# Editing an antibody Fv against a bacterial DUF2958 protein

The target is a bacterial DUF2958 domain-containing protein: MKLMTQEIRRLLPPLDSPAGQGGDAVAYAKYFTPDSSWSWWAVSFDGEDTFFGLVQGLETELGYFSLAELQSLRGPMGLAVERDLYWRPQPLREIAPDLFRRDPTERNPPGDHPARSPHVPNPT

The starting Fv, with its heavy chain (HC) and light chain (LC) each numbered sequentially: VH: EVQLVESGGGLVQPGGSLRLSCAASGFLFYMLTMNWVRQAPGKGLEWVGQIGSELKSYTTHYAESVKGRFTISRDDSKNSLYLQMNSLKTEDTAVYYCARDGSASNSLSYWGQGTTVTVSS VL: DIVMTQTPLSLSVTPGQPASISCKSSQSLVIKYGRKLLNWVLQKPGQSPQRLIYEASFRSSGVPDRFSGSGSGTDFTLKISRVEAEDVGVYYCMQTLSSLTFGQGTKLEIK

The two are predicted to dock like this:
């Protein structure tokens, strides 16, 4: 199964474009292990190998993952990573709401370009 | 539940050898880079080295202070990480922690409880 | 090796007050696409270290939102908006650009 299609490549913005978007960043693709509990949601791509998005192993966290590593990965029963063929693009907040819950005392919205985390208060 | 349990610490004379083990459970150990970090008594944290997963061809890296004396290995079938320490010095006296990288970052996301190595004459 | 310098090395804070810890690296920790290879680790008394912040500003799961990380280049900051008694311990910054190195640690105590 192809993990990277021409359609997905066209949809994925450049790797750093979701900076400051937090939970409003859109995941355009989902990958998963059919024989374990790992999932990857791709938000952006560098055009070559590196995605940014969510990774669910035992914990779920924002970060970076490799197309080549997904393509070669085999789960505990030897099954390859699959692409969710029915994935509809949706915000990260809908996927992992607890990761993107705002502190009620924070000023909103995050709106500028700095490399702020979705869950980190804005530095002044 | 994620667990990392170090063992094999003890008292050893300078010039001696010791082998530490780290037993992992509660996650897919074979998918993650694993690290050793040490802490001398009353001192800060010092990274010792790491070993990559099979996807990273088990590549190892070491701090300069231990290169040539320490060897990191892993056995994915046993969910185990190892540290072989040779030519031990008194400055190697420390608590040794195993730590795994994050699923999406090189960030030492989870740490064991540590095992104590004392190098003394 | 990349040298990591923390200030202050010791901090005594009244509960409910903010705290701030600076970490400076001997070279930039920013790589392609604005990624920042700086993490924060807390070691509570008698416990193993635990990750707080990764890639400068991402909170680990279970870390309260009163903790925040910021910074770029060579200058990074950990802030606690309201210090609580459970926050006591030693805070380390750590770089992962080359041969992982830690700062000296900042001991946080409650007045």
């Amino acid at each position: 199964m192809k993990l990277m299609t021409q359609e997905i490549r066209r949809l994925l913005p450049p790797l750093d474009s979701p900076a400051g978007q937090g939970g409003d960043a859109v995941a355009y693709a989902k990958y998963f292990t059919p024989d374990s509990s790992w999932s990857w949601w791709a938000v952006s791509f560098d055009g070559e190998d590196t995605f940014f998005g969510l990774v669910q192993g035992l914990e779920t966290e924002l970060g970076y993952f490799s197309l080549a590593e997904l393509q070669s990965l085999r789960g505990p029963m030897g099954l390859a990573v699959e692409r969710d063929l029915y994935w509809r693009p949706q915000p990260l907040r809908e996927i992992a709401p607890d990761l993107f819950r705002r502190d009620p005392t924070e000023r909103n919205p995050p709106g500028d370009h700095p490399a702020r985390s979705p869950h980190v208060p804005n530095p002044t | 539940e994620v667990q990392l349990v170090e063992s094999g610490g003890g008292l050893v004379q300078p010039g001696g050898s010791l082998r530490l083990s780290c037993a992992a459970s509660g996650f897919l150990f074979y998918m993650l880079t694993m690290n050793w970090v040490r802490q001398a008594p009353g001192k800060g944290l010092e990274w010792v080295g790491q070993i990559g997963s099979e996807l990273k061809s088990y590549t190892t890296h070491y701090a300069e202070s231990v290169k040539g004396r320490f060897t990191i290995s892993r056995d994915d079938s046993k969910n185990s990480l190892y540290l072989q320490m040779n030519s031990l010095k008194t400055e190697d006296t420390a608590v040794y922690y195993c730590a795994r990288d994050g699923s999406a970052s090189n960030s030492l996301s989870y740490w064991g409880q540590g095992t104590t190595v004392t190098v003394s004459s | 090796d990349i040298v990591m310098t923390q200030t202050p090395l010791s901090l005594s804070v009244t509960p409910g007050q903010p705290a701030s810890i600076s970490c400076k690296s001997s070279q930039s920790l920013v790589i392609k696409y604005g990624r920042k290879l700086l993490n924060w680790v807390l070691q509570k008394p008698g416990q193993s270290p635990q990750r707080l912040i990764y890639e400068a500003s991402f909170r680990s799961s279970g870390v309260p939102d009163r903790f925040s990380g910021s910074g770029s280049g060579t200058d990074f900051t950990l802030k606690i908006s309201r210090v609580e008694a459970e926050d006591v311990g030693v805070y380390y910054c750590m770089q992962t650009l080359s041969s992982l190195t830690f700062g000296q640690g900042t001991k946080l105590e409650i007045k």

All structures and binding effects described here come from computer predictions, not laboratory measurements.

Step 1. HC Ser103His/LC Phe58Asn changes a CDR-H3 serine lying against target Trp38, Val55 and Glu61, and a CDR-L2 ring resting on target Phe52 and Leu62. Judged against the starting design, the variant's predicted hold is looser, so neither edit is kept. The model settles on no reliable pose, leaving the cause unclear.

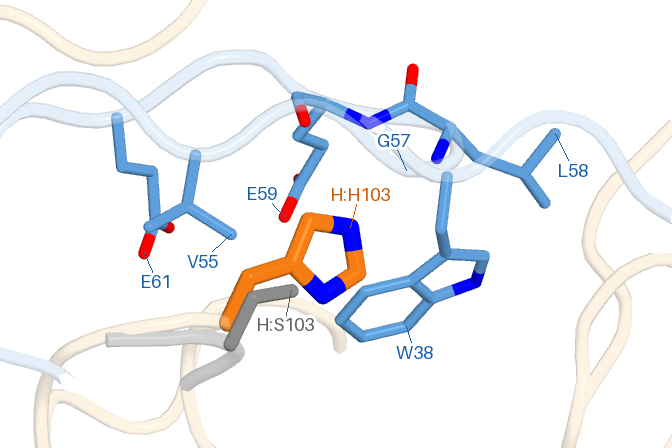
HC Ser103His, with the old side chain in gray, the new one in orange, and target residues including Trp38, Val55 and Glu61 in blue. In every panel, a dashed line is a polar contact in that particular model; the discussion ignores those that don't recur across predictions.

Step 2. LC Tyr54His/Arg59Leu replaces a framework tyrosine and a CDR-L2 arginine, which hydrogen-bond to the target backbone at Leu62 and His119, respectively. Modelled engagement improves, and this variant becomes the current lead. In a shifted pose, LC His54 keeps the Leu62 bond and also meets target Glu61, while LC Leu59 only grazes target Leu99. Histidine may suit its acidic neighbour, but this pair alone cannot assign the credit.

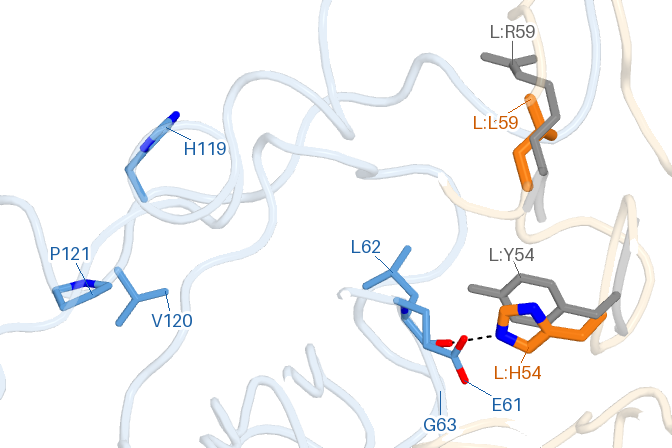
LC Tyr54His/Arg59Leu with target Glu61, Leu62, Gly63 and His119.

Step 3. HC Leu28Ile/Arg100Phe alters a CDR-H1 leucine touching target Pro76 and a CDR-H3 arginine that lies on target Leu58 and forms a salt bridge with Glu59. Computed binding deteriorates versus the current lead. HC Ile28 just brushes target Ser36 and Trp38, and HC Phe100 keeps only the Leu58 contact. HC Asp101 also ends up near target Glu61, so lost attraction and added repulsion may both contribute.

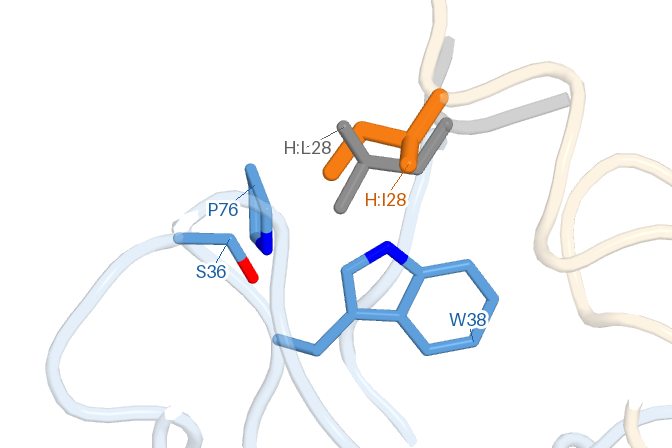
HC Leu28Ile with target Ser36, Trp38 and Pro76.

Step 4. HC Ser103Gly/Ser105Asp changes two CDR-H3 serines. The first touches target Trp38 and hydrogen-bonds with Leu58 and Glu61, while the second hardly reaches Glu61. The pair is predicted to be highly detrimental to binding, and no dependable pose emerges. Glycine may loosen the loop, and aspartate could repel the target's glutamate.

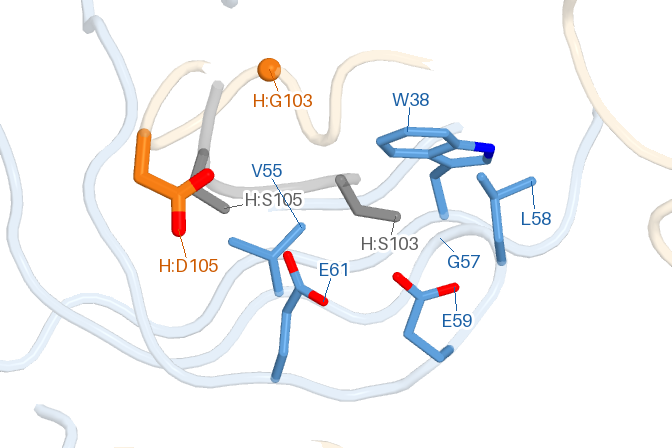
HC Ser103Gly/Ser105Asp laid onto the earlier design's pose, with target Trp38, Leu58, Glu59 and Glu61.

Step 5. LC Arg35Val/Ser61His swaps a CDR-L1 arginine lying against target Tyr64 and a CDR-L2 serine skimming target Thr60 and Leu99. The expected hold is far looser than the current lead's. The pose is uncertain, so contacts cannot explain the drop, though valine may be too short to reach the tyrosine.

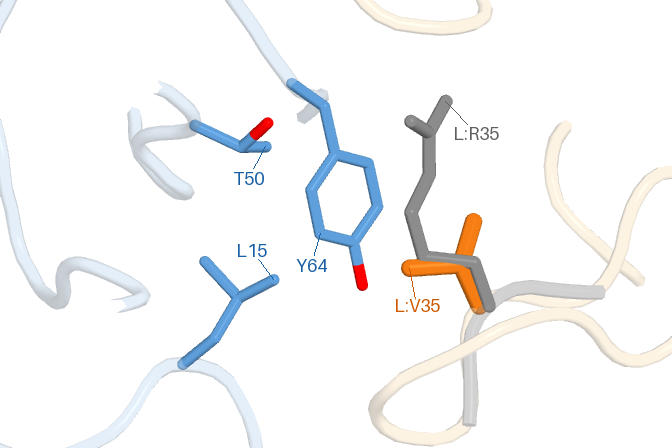
LC Arg35Val laid onto the earlier design's pose, with target Leu15, Thr50 and Tyr64.

Step 6. HC Leu32Phe/Ala104Thr enlarges a CDR-H1 leucine touching target Trp38 and a CDR-H3 alanine nestled against target Val55, Glu61 and Gly63. The alanine's backbone also hydrogen-bonds with target Glu61 and Tyr64. Predicted engagement is reduced. HC Phe32 still meets Trp38, but the pose moves, and HC Thr104 makes only glancing contacts without those bonds. A branched side chain may crowd this close approach.

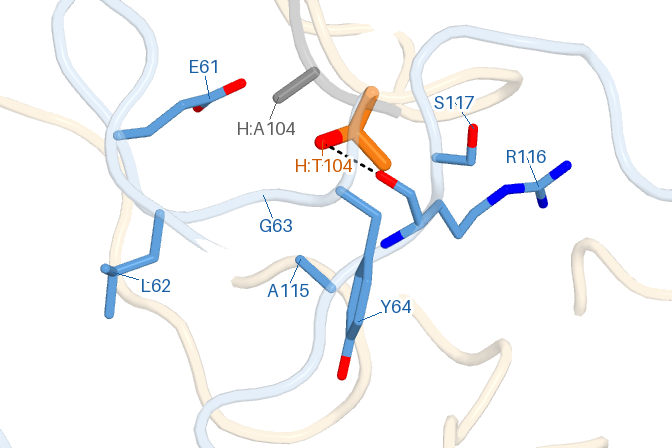
HC Ala104Thr with target Glu61, Leu62, Gly63 and Tyr64.

Step 7. HC Ala104Leu changes only that alanine, tucked against target Val55, Glu61 and Gly63. Modelled binding weakens versus the current lead. Leucine still touches Glu61 and Gly63 in a shifted pose, but loses Val55 and both backbone hydrogen bonds. Its bulk probably keeps the loop from seating as closely.

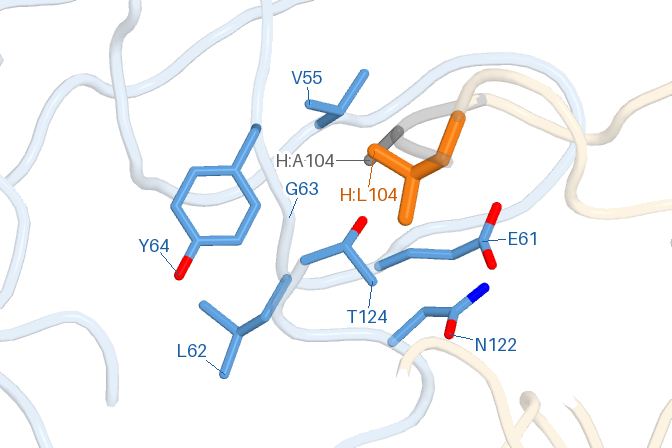
HC Ala104Leu with target Val55, Glu61, Gly63 and Tyr64.

Step 8. HC Ser103Leu/Ala104Leu replaces the serine beside target Trp38 along with the alanine beside target Val55. The combination is predicted to harm binding severely. No trustworthy pose results, but two leucines plausibly overfill the space while removing a useful hydroxyl.

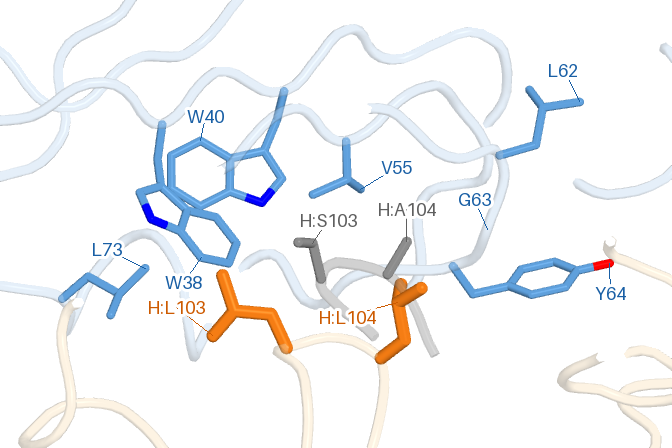
HC Ser103Leu/Ala104Leu with target Trp38, Trp40, Val55 and Tyr64.

Step 9. LC Leu59Arg puts the starting arginine back where leucine makes faint contact with target Leu99. The computed hold is firmer, making this the current lead. The pose adjusts, LC Arg59 hydrogen-bonds to the backbone of target Arg101, and LC Asp65 meets target Arg102 and, despite their like charges, Asp103. Arginine likely helps by donating a bond that leucine cannot. Only LC Tyr54His now differs from the start, which points to it as the helpful edit in step 2.

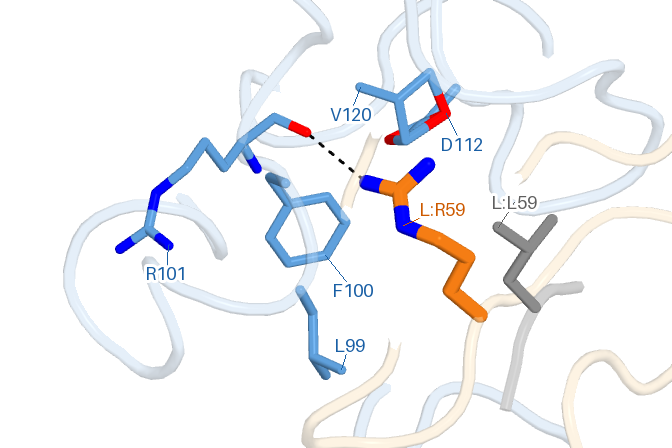
LC Leu59Arg with target Leu99, Phe100 and Arg101.

Step 10. LC Leu37Phe enlarges a CDR-L1 residue that has no consistent contact with the target. Modelled engagement falls relative to the current lead. Phenylalanine makes no lasting contact either, but the pose shifts: LC Arg82 loses a hydrogen bond to target Thr105, while HC Ser103 gains one to target Leu58. That trade does not clearly explain the result.

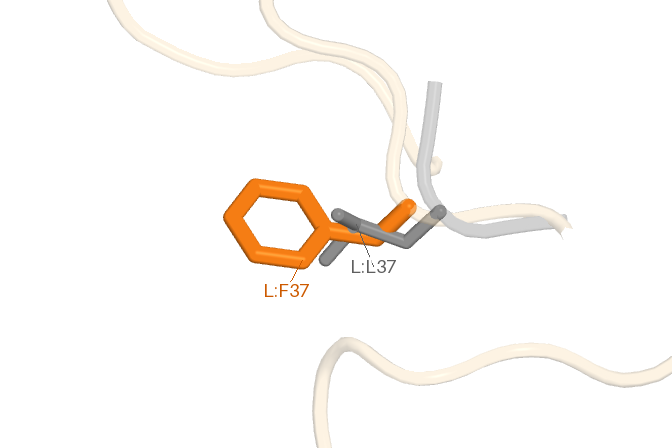
LC Leu37Phe, with no target residue near enough to draw.

Step 11. LC Leu100Tyr changes a CDR-L3 leucine that also lacks a stable target contact. Predicted binding improves, and the edit joins the current lead. Tyrosine forms no steady contact itself, yet the pose changes and HC Ser105 hydrogen-bonds to target Glu61 through both backbone and side chain. The benefit looks indirect, perhaps arising from how CDR-H3 is positioned.

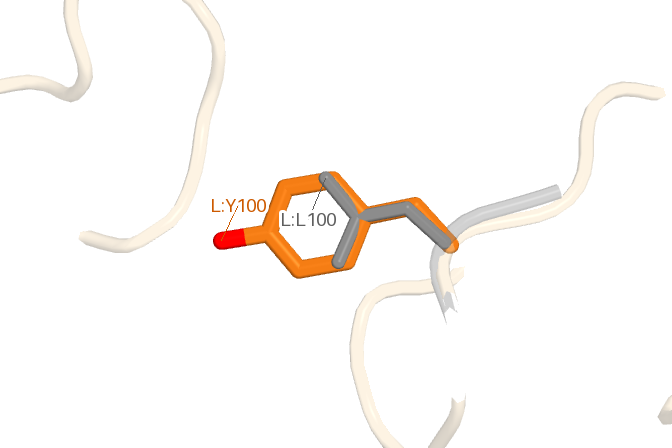
LC Leu100Tyr, with no target residue within drawing range.

Step 12. HC Ala104Tyr puts a ring at the position that touches target Val55, Glu61 and Gly63. It is predicted to be strongly detrimental to binding. Tyrosine reaches target Trp40, Val55 and Phe65, but the pose moves, its backbone bonds disappear, and HC Ser105 loses its own backbone bond to target Glu61. The new hydrophobic contacts apparently cannot make up for displacing the loop.

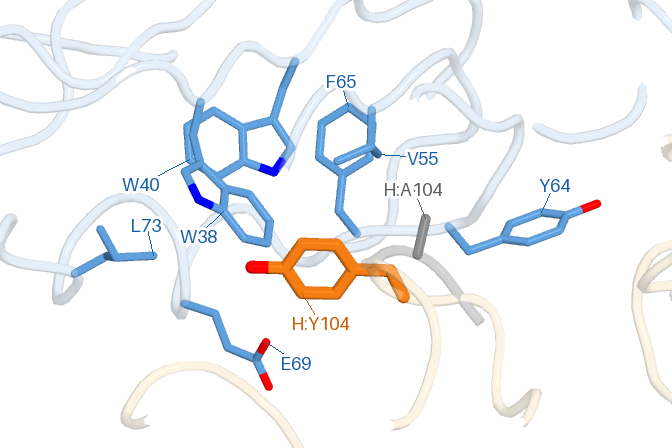
HC Ala104Tyr with target Trp40, Val55, Tyr64 and Phe65.

Step 13. HC Glu54Lys/Ser105Asn reverses a CDR-H2 charge with no regular target partner and replaces the serine bonded to target Glu61. The modelled hold is firmer, and both edits enter the current lead. HC Lys54 has no regular partner either, while HC Asn105 hydrogen-bonds to the backbone of target Tyr64. In the shifted pose, HC Asn106 and LC Ser61 bond to target Glu61, and HC Ser103 to target Leu58, although HC Leu28 loses its packing. This rearranged network may explain the gain, but the charge reversal could also contribute.

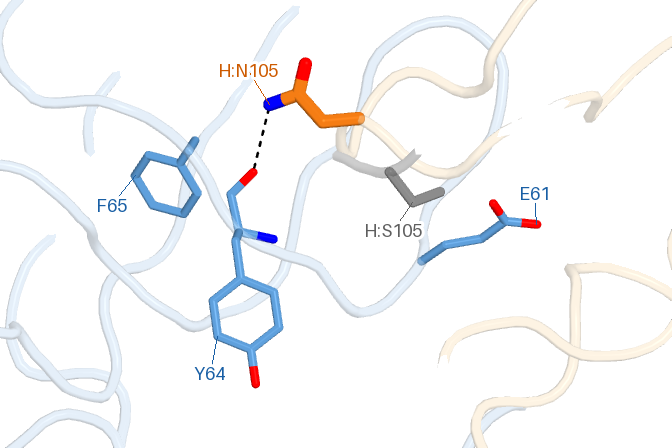
HC Ser105Asn with target Glu61, Tyr64 and Phe65.

Step 14. LC Tyr33His shrinks a CDR-L1 ring resting on target Leu15, Asp16 and Asp46. Computed binding holds about steady, and the current lead keeps its tyrosine. Histidine retains only the Leu15 contact, suggesting that touching the two aspartates adds little.

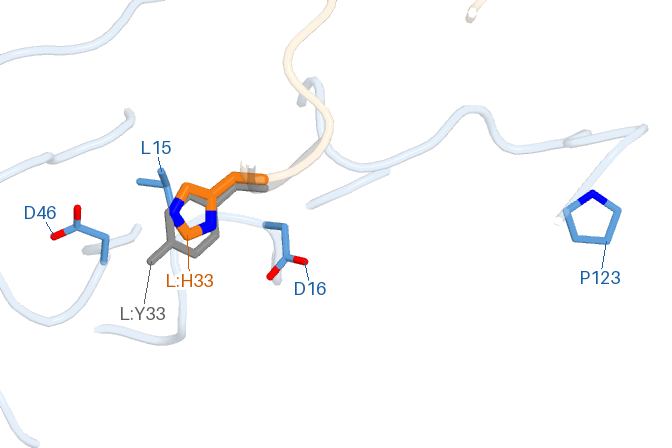
LC Tyr33His with target Leu15, Asp16 and Asp46.

Step 15. HC Ala104Leu is applied to the current lead, where the alanine now touches only target Val55. The edit is predicted to be very damaging to binding. Leucine meets target Phe65 instead, and as the pose shifts, HC Leu55 leaves target Leu73 and LC Arg59 loses its bond to target Arg101. Extra bulk here seems to disturb the seating of both chains.

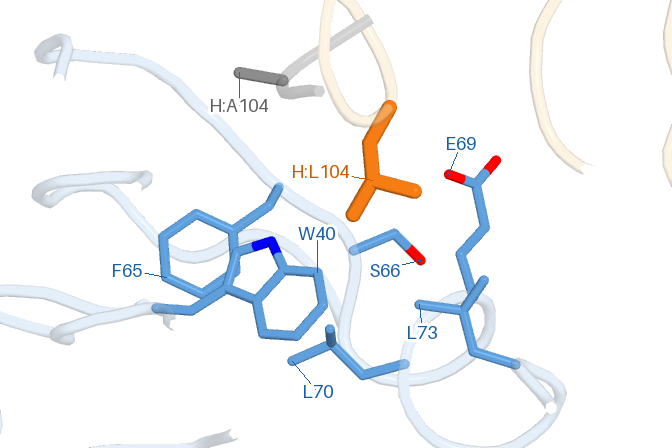
HC Ala104Leu, with the old binder laid onto the new pose beside target Trp40, Phe65 and Leu73.

The best design overall comes from step 13. It carries HC Glu54Lys/Ser105Asn and LC Tyr54His/Leu100Tyr, has a confidently modelled interface, and is predicted to bind far better than the start: VH: EVQLVESGGGLVQPGGSLRLSCAASGFLFYMLTMNWVRQAPGKGLEWVGQIGSKLKSYTTHYAESVKGRFTISRDDSKNSLYLQMNSLKTEDTAVYYCARDGSANNSLSYWGQGTTVTVSS VL: DIVMTQTPLSLSVTPGQPASISCKSSQSLVIKYGRKLLNWVLQKPGQSPQRLIHEASFRSSGVPDRFSGSGSGTDFTLKISRVEAEDVGVYYCMQTLSSYTFGQGTKLEIK

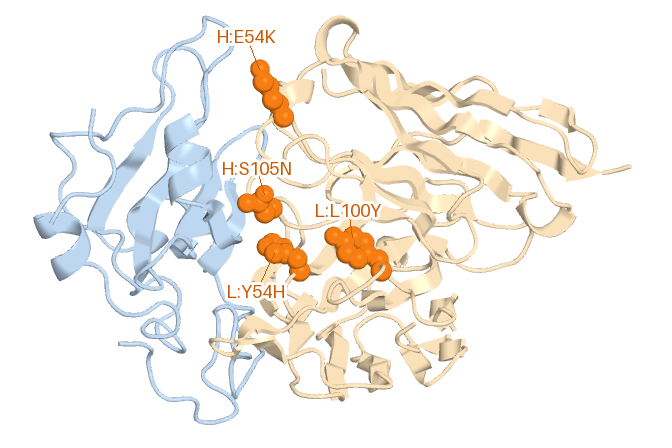
The whole final complex, with the target in pale blue, the binder in pale orange and side chains that differ from the start as orange spheres.

The predictions favor a binder that lines the target's Leu58 to Tyr64 stretch with polar partners. HC Arg100 and LC Arg51 form salt bridges with target Glu59 and Glu61, while HC Ser103, HC Asn105, HC Asn106 and LC His54 supply hydrogen bonds, several to the target backbone. Nearby, LC position 59 favors arginine over leucine, and tyrosine at LC position 100 appears to help indirectly.

Packing contacts surround this network in the model. HC Met31, Leu32 and Leu55 together cover target Trp38, Trp40 and Leu73, LC Phe58 rests on target Phe52 and Leu62, and LC Arg35 lies against target Tyr64. None of these is edited alone, so their individual importance remains uncertain.

The clearest predicted preference is for a small residue at HC position 104, where alanine beats every larger replacement tried. The predictions also disfavor phenylalanine at LC position 37. On the weaker evidence of paired edits, they argue against replacing HC Ser103, removing the charge of HC Arg100, or placing an acid beside target Glu61.